The surface this nanobody covers on the DUF1797 domain-containing protein from Lactobacillaceae spans a strand, a loop and a helix, with hydrophobic side chains lying among acidic ones.

Target: MTKSKLMGILNRLIAMLEDESGVEQNRRFEKDGNVACQVTLSQDKETWQLEEYQNNETFSFDDVDLVAIEVYDLLFDN

Starting nanobody: EVQLVESGGGLVKPGGSLRLSCAASGFTFTDYYMAWFRQAPGKEREFVSAITDTGGTAYARSVKGRFTISRDNAKNSLYLQMNSLRAEDTAVYYCAARGLAIASIRPRRFQYWGQGTLVTVSS

Modelled complex:
């Protein structure tokens, strides 16, 4: 049975929210062995940054669901 | 028939403000994610900002902190408050809509587009 790809992304992003170390949280997501994007959560945990490596573009989100869906689209949209 | 009609564009000096509006009709507004895109002369259409049916937001880095997207579901309207305008913000601004299936900021995911409103930021 195939596990939810979106749930896997969400679990990684939620781990960033739950981290209490005070250390900047970053996660890289890979497609076919290459980094497709990097997600950064601000120190106050209110703002997500998504850097898309193919486009050299960076976006800001205030909703973890939006970030997860955009990461999903980058990794699995074929 | 779905219609998205932008208004509020114009000529403004650097550092100024404008508020764009988009009137939507022909679909259940609350079932759609709404967005602003822009296209400067000779350039590709680029993402500016989006807002979900429940109020979650996204912004391009170049406008974050200066632009604020909002929607009024009772008036079927989308807005973009643009502050601290710069010459590089000069473009035709487009209102766009897509259904709830997957929220994405990519232009090809958007089903409906307005005709655009011109914003010129010039001394």
């Amino acid at each position: 049975m195939t596990k939810s790809k979106l749930m896997g992304i969400l679990n990684r992003l939620i781990a960033m929210l739950e981290d209490e170390s005070g250390v900047e949280q970053n996660r890289r997501f890979e497609k076919d062995g290459n980094v497709a994007c990097q997600v950064t959560l601000s120190q106050d945990k209110e703002t997500w940054q998504l850097e898309e490596y193919q486009n050299n573009e960076t976006f800001s989100f205030d909703d973890v669901d939006l970030v997860a869906i955009e990461v999903y689209d980058l990794l699995f949209d074929n | 028939e779905v219609q998205l009609v932008e208004s509020g564009g114009g000529l403004v000096k650097p550092g100024g403000s404008l508020r764009l509006s988009c009137a939507a009709s022909g679909f259940t507004f609350t079932d759609y994610y709404m967005a602003w895109f822009r296209q400067a002369p000779g350039k590709e259409r680029e993402f500016v900002s989006a807002i979900t049916d429940t109020g979650g937001t996204a912004y391009a880095r170049s406008v974050k902190g200066r632009f604020t997207i909002s929607r009024d579901n009772a008036k079927n309207s989308l807005y973009l408050q643009m502050n601290s305008l710069r010459a590089e913000d000069t473009a035709v601004y487009y209102c766009a809509a897509r259904g709830l299936a997957i929220a994405s900021i990519r232009p090809r995911r958007f089903q409906y587009w307005g005709q655009g409103t011109l914003v010129t930021v010039s001394s």

All structures and binding outcomes here are computed predictions, not measurements. Numbering runs sequentially along each chain rather than following an antibody scheme. Each candidate makes substitutions in the binder and is compared with the best design so far, which changes only when a substitution is said to be kept.

## Candidate 1: G56R

Problem: Gly56 in CDR2 only grazes the target's Asp62, Asp63 and Leu66. What does arginine do here?

Solution: The candidate comes out far ahead in the prediction, and G56R is kept. Arg56 lies against both loop aspartates and forms a salt bridge with Asp63. Its reach and positive charge probably suit this acidic loop.

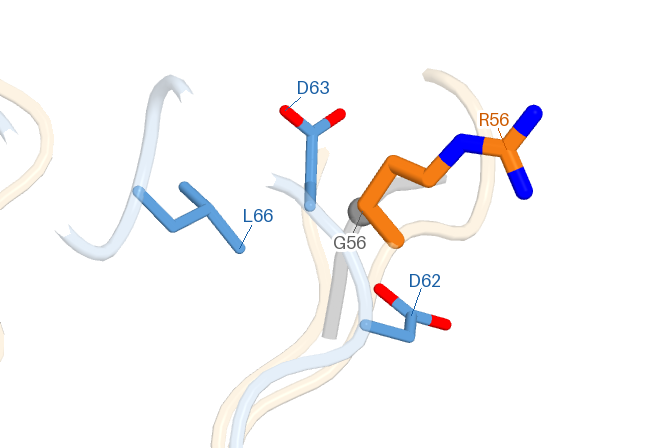
G56R beside target Asp62, Asp63 and Leu66, with the old residue gray, the new one orange and the target's residues blue. These views use one predicted model apiece and draw its polar contacts as dashes; the text goes by what most predictions agree on, which may be fewer bonds.

## Candidate 2: A58V

Problem: Ala58 in CDR2 rests against Phe61 on the target strand. Does a bulkier valine matter?

Solution: The prediction is about level, so alanine stays. Val58 meets the same ring, apparently adding little. Elsewhere, binder Ala103 gains contact with target Leu66, while binder Arg106 loses its salt bridge.

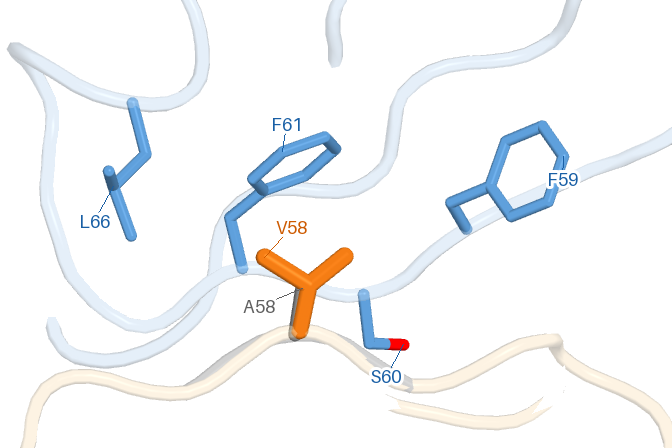
A58V with target Phe59, Ser60, Phe61 and Leu66.

## Candidate 3: A103Y

Problem: Ala103 in CDR3 touches Ile69 on the target helix. How does tyrosine compare?

Solution: It gives a poorer predicted binder. Tyr103 contacts target Phe61 and Leu66 instead, suggesting that the ring cannot settle where the methyl group fits.

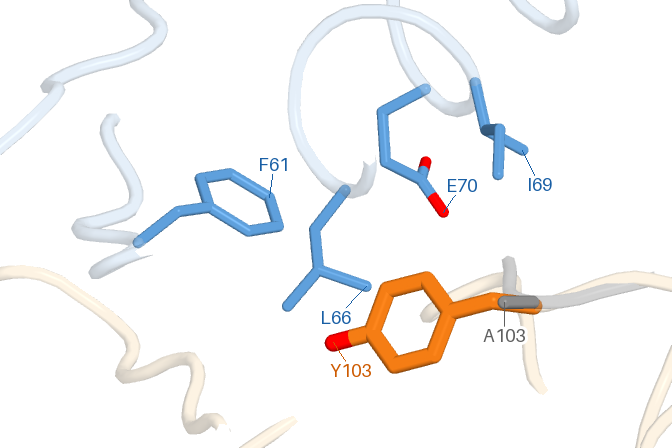
A103Y with target Phe61, Leu66, Ile69 and Glu70.

## Candidate 4: T52K

Problem: Thr52 in CDR2 sits against target Leu66, near the acidic loop. What happens with lysine?

Solution: The design falls behind in the prediction. Lys52 still touches Leu66 and pairs with target Asp63, but binder Arg56 and Arg106 lose their salt bridges to Asp63 and Asp73. The new charge may simply compete with Arg56.

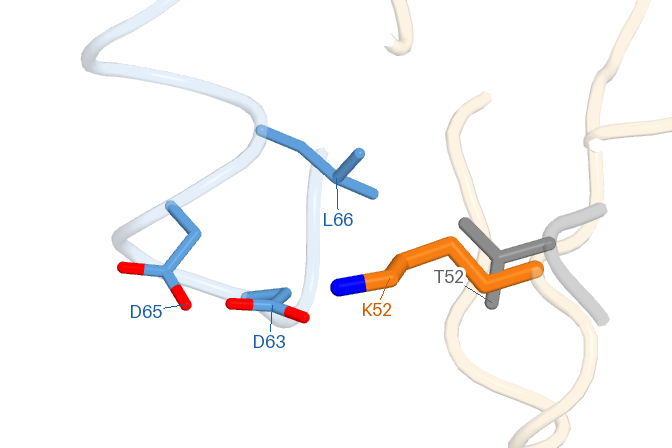
T52K with target Asp63, Asp65 and Leu66.

## Candidate 5: R106M

Problem: Arg106 in CDR3 forms a salt bridge with Asp73 on the target helix. Can methionine take its place?

Solution: This candidate is a poorer predicted binder. Met106 only brushes target Glu70 and Asp73, so length without charge seems insufficient beside these acids.

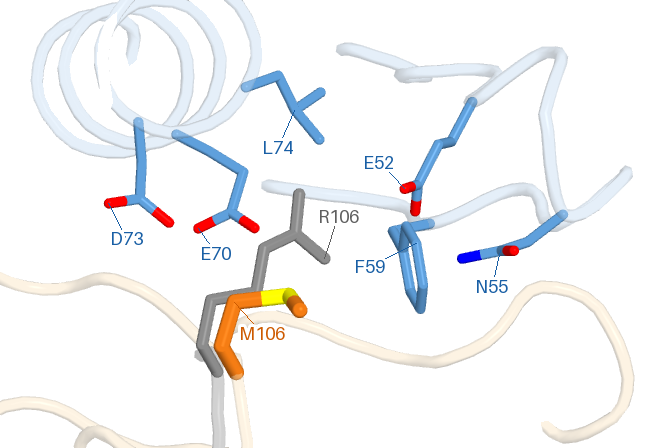
R106M with nearby target residues, including Glu70 and Asp73.

## Candidate 6: Y33W+Y59V

Problem: Tyr33 in CDR1 hardly reaches target Leu66, and Tyr59 in CDR2 shares a backbone hydrogen bond with target Ser60. What do tryptophan and valine change?

Solution: Together they come out behind in the prediction. Trp33 presses against Leu66, Val59 retains the backbone bond, and binder Lys64 gains a hydrogen bond to Ser60. These contacts do not explain the decline, and neither substitution can be singled out.

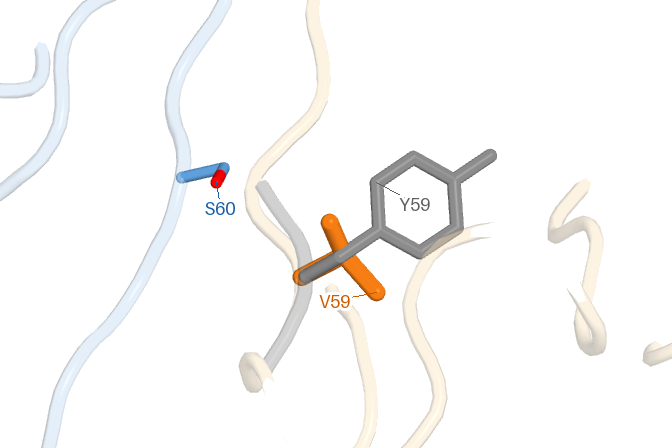
Y59V with target Ser60.

## Candidate 7: T52S

Problem: Binder Thr52 contacts target Leu66. Does it matter if serine keeps the hydroxyl but drops the methyl group?

Solution: Predicted binding is poorer. Ser52 has no lasting target contact, and binder Ser104 loses its hydrogen bond to target Asp73, although binder Ala103 now reaches Leu66. Threonine's compact branch likely fits the leucine better.

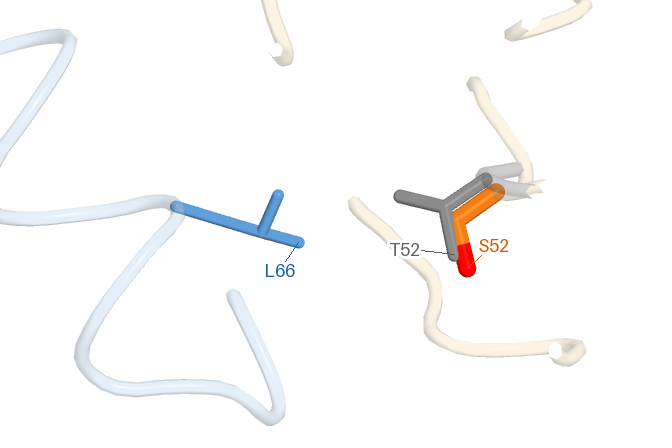
T52S with target Leu66.

## Candidate 8: R106Y

Problem: Binder Arg106 pairs with target Asp73. How does a polar aromatic ring fare there?

Solution: Tyrosine comes out behind in the prediction. It lies against target Glu52 and Asp73 and hydrogen-bonds to Glu52. Binder Ser104 trades its side-chain bonds for a backbone bond to target Glu70, and binder Arg108 loses its salt bridge to target Asp77. The new contacts apparently cannot replace the charge.

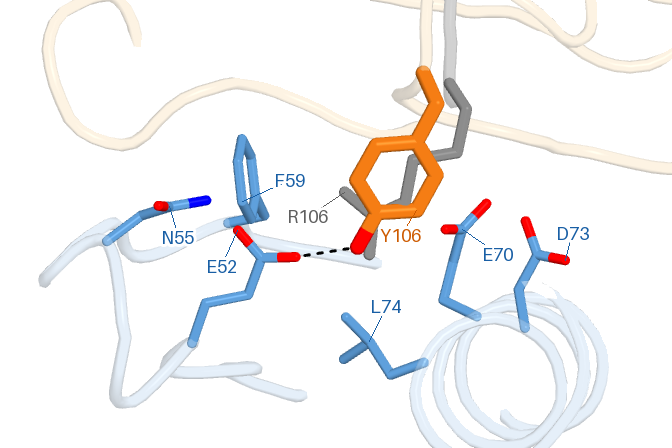
R106Y with target residues including Glu52, Glu70 and Asp73.

## Candidate 9: G55E

Problem: Gly55 in CDR2 lightly brushes target Asp62. What follows from putting an acid here?

Solution: The prediction hardly moves, and glycine stays. Glu55 makes similarly faint contact, perhaps holding its charge too far from the loop to matter.

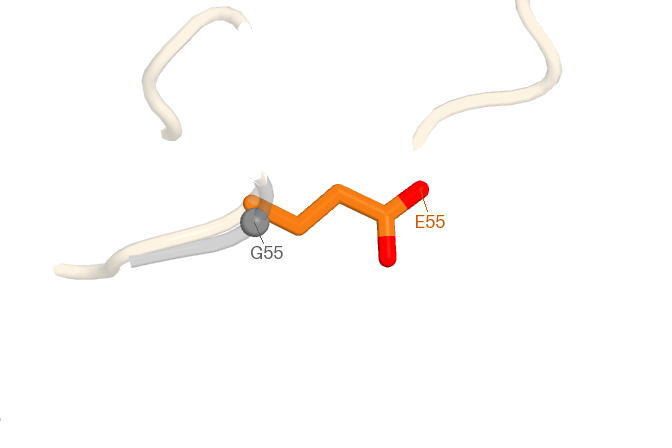
G55E, with no target residue close enough to draw.

## Candidate 10: R56S+A103R

Problem: Binder Arg56 lies against target Asp62 and pairs with Asp63, while binder Ala103 touches target Ile69. What if serine takes the first position and arginine the second?

Solution: The result is a poorer predicted binder. Ser56 hydrogen-bonds to Asp63 and touches target Leu66, but cannot form a salt bridge, and Arg103 scarcely meets Ile69. Either substitution could be responsible.

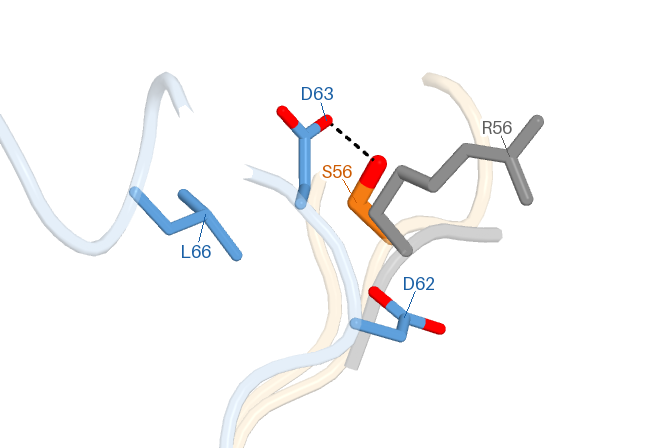
R56S with target Asp62, Asp63 and Leu66.

## Candidate 11: R106V

Problem: Binder Arg106 reaches across to target Asp73. What does a short, branched valine do?

Solution: It puts the design behind in the prediction. Val106 merely grazes target Glu70. With methionine and tyrosine also trailing, the missing positive charge is the likely common cause.

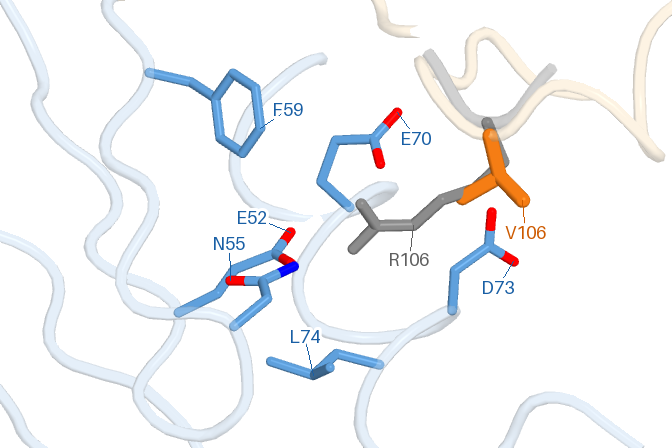
R106V with target residues including Glu70 and Asp73.

## Candidate 12: A103M

Problem: Binder Ala103 rests on target Ile69. How does a flexible, hydrophobic methionine compare?

Solution: The candidate is a poorer predicted binder. Like tyrosine, Met103 leaves Ile69 and contacts target Leu66, which suggests that this spot suits a small residue.

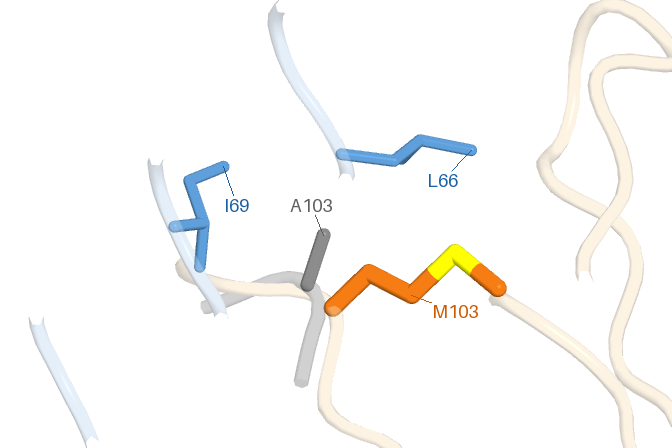
A103M with target Leu66 and Ile69.

## Candidate 13: S104Y

Problem: Ser104 in CDR3 hydrogen-bonds to target Glu70 and Asp73. What happens when its hydroxyl sits on a tyrosine ring?

Solution: The design comes out behind in the prediction. Tyr104 leans on target Leu66 and Ile69 and bonds to Glu70 through its backbone only, while binder Arg106 and Arg108 lose their salt bridges. The bulk probably disturbs the polar network along the helix.

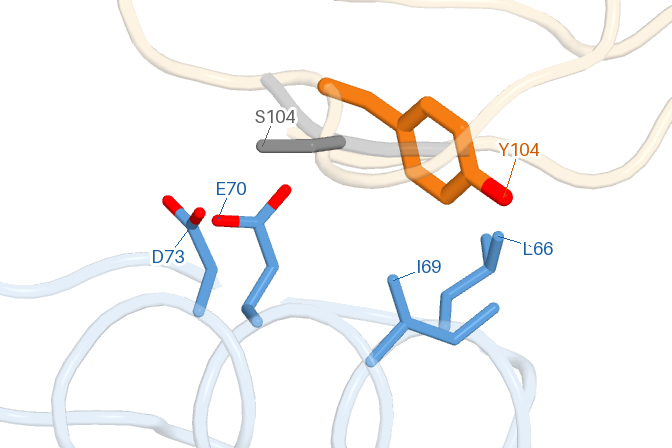
S104Y with target Leu66, Ile69, Glu70 and Asp73.

## Candidate 14: I105N+R106V

Problem: Ile105 in CDR3 nestles against target Phe59, Phe61 and Glu70, bonding to Glu70 through its backbone, and binder Arg106 pairs with target Asp73. What do asparagine and valine bring?

Solution: This pair falls far behind in the prediction, and no reliable binding arrangement emerges. R106V alone costs less, so losing the hydrophobic isoleucine probably adds to the damage.

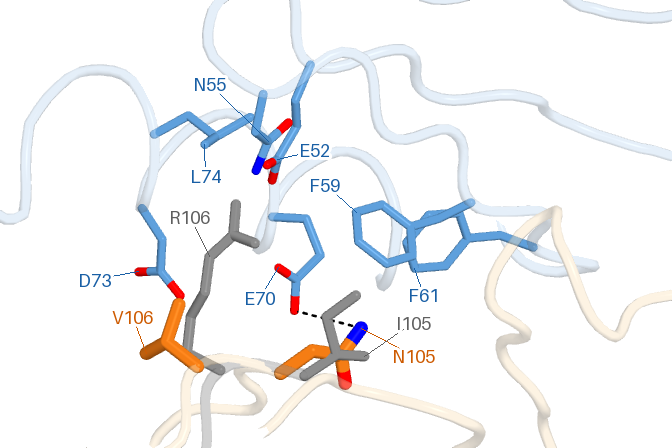
I105N+R106V with target residues including Phe59, Phe61, Glu70 and Asp73.

## Candidate 15: R98V

Problem: Arg98 in CDR3 makes no consistent contact with the target. Does changing it to valine register?

Solution: The candidate is a better predicted binder, and R98V is kept. Val98 has no consistent contact either. Binder Arg56 and Arg108 even lose their salt bridges, and binder Ser104 its bond to target Asp73, so the contacts do not explain the gain. An effect on CDR3's shape is one possibility.

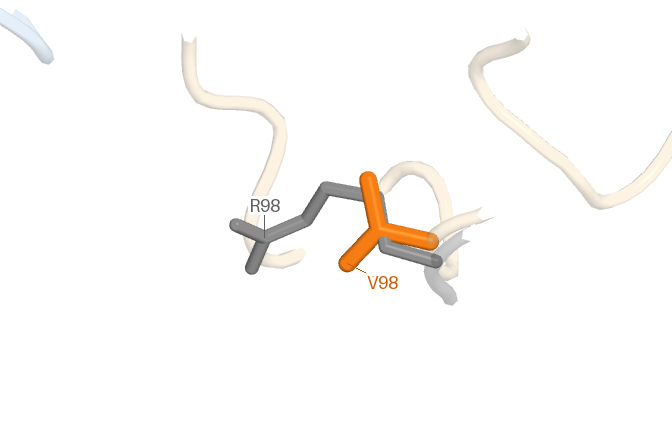
R98V, with no target residue near enough to show.

## Candidate 16: I105E

Problem: Binder Ile105 still sits against target Phe59, Phe61 and Glu70. How does glutamate fare?

Solution: It makes a far poorer predicted binder, which cannot be placed on the target with confidence. Burying a negative charge against aromatic rings and beside another acid is probably very costly.

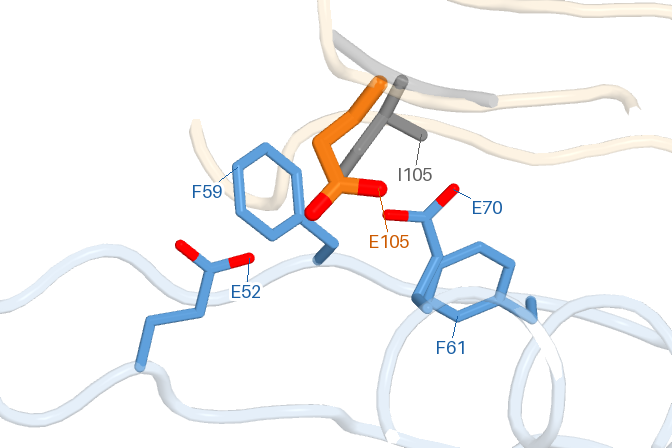
I105E with target Glu52, Phe59, Phe61 and Glu70.

## Candidate 17: Y33F+P107E

Problem: Binder Tyr33 now rests against target Leu66, while Pro107 in CDR3 has no stable target contact. What comes of phenylalanine and glutamate?

Solution: The pair comes out ahead in the prediction, and both are kept. Phe33 retains the Leu66 contact, and Glu107 finds no steady partner on the target. The contacts reveal neither the reason nor which substitution helps.

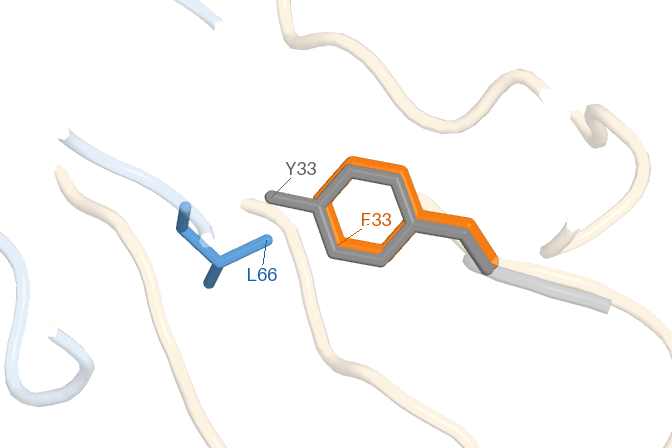
Y33F with target Leu66.

## What this target wants from a binder

The best design overall carries Y33F+G56R+R98V+P107E. It comes out far ahead of the start in the prediction, with a confidently modelled interface.

Final nanobody: EVQLVESGGGLVKPGGSLRLSCAASGFTFTDYFMAWFRQAPGKEREFVSAITDTGRTAYARSVKGRFTISRDNAKNSLYLQMNSLRAEDTAVYYCAAVGLAIASIRERRFQYWGQGTLVTVSS

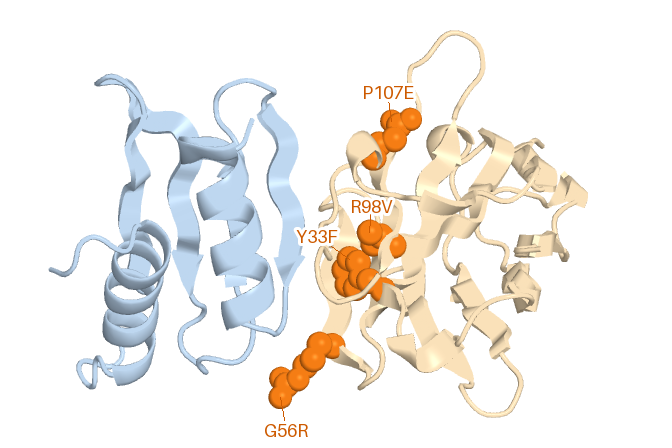
The final complex, with the target pale blue, the binder pale orange and side chains that differ from the start as orange spheres.

The predictions favor a hydrophobic center, with binder Ile105 against target Phe59 and Phe61. Both candidates that put a polar or charged residue there fall furthest behind. Nearby, binder Phe33 and Thr52 cover target Leu66, and the backbones of binder Thr57, Tyr59 and Arg61 pair with those of target Asp62, Ser60 and Thr58.

Around this center, the predictions favor arginines that reach the target's acids. Binder Arg56 lies on the loop at Asp62 and Asp63. In the final model, binder Arg106 pairs with target Glu52 and Glu70, binder Arg108 with Asp73, and binder Arg109 with Asp73 and Asp77. Placement appears to matter more than total charge, since lysine at binder position 52 trails and removing Arg98 helps.

Small residues are favored at binder positions 103 and 104, where serine hydrogen-bonds to target Glu70, while positions 55 and 58 tolerate the substitutions tried. For predicted binding, the things to avoid are polarity at 105, an uncharged residue at 106, bulk at 103 or 104, and trading Thr52 for serine or lysine.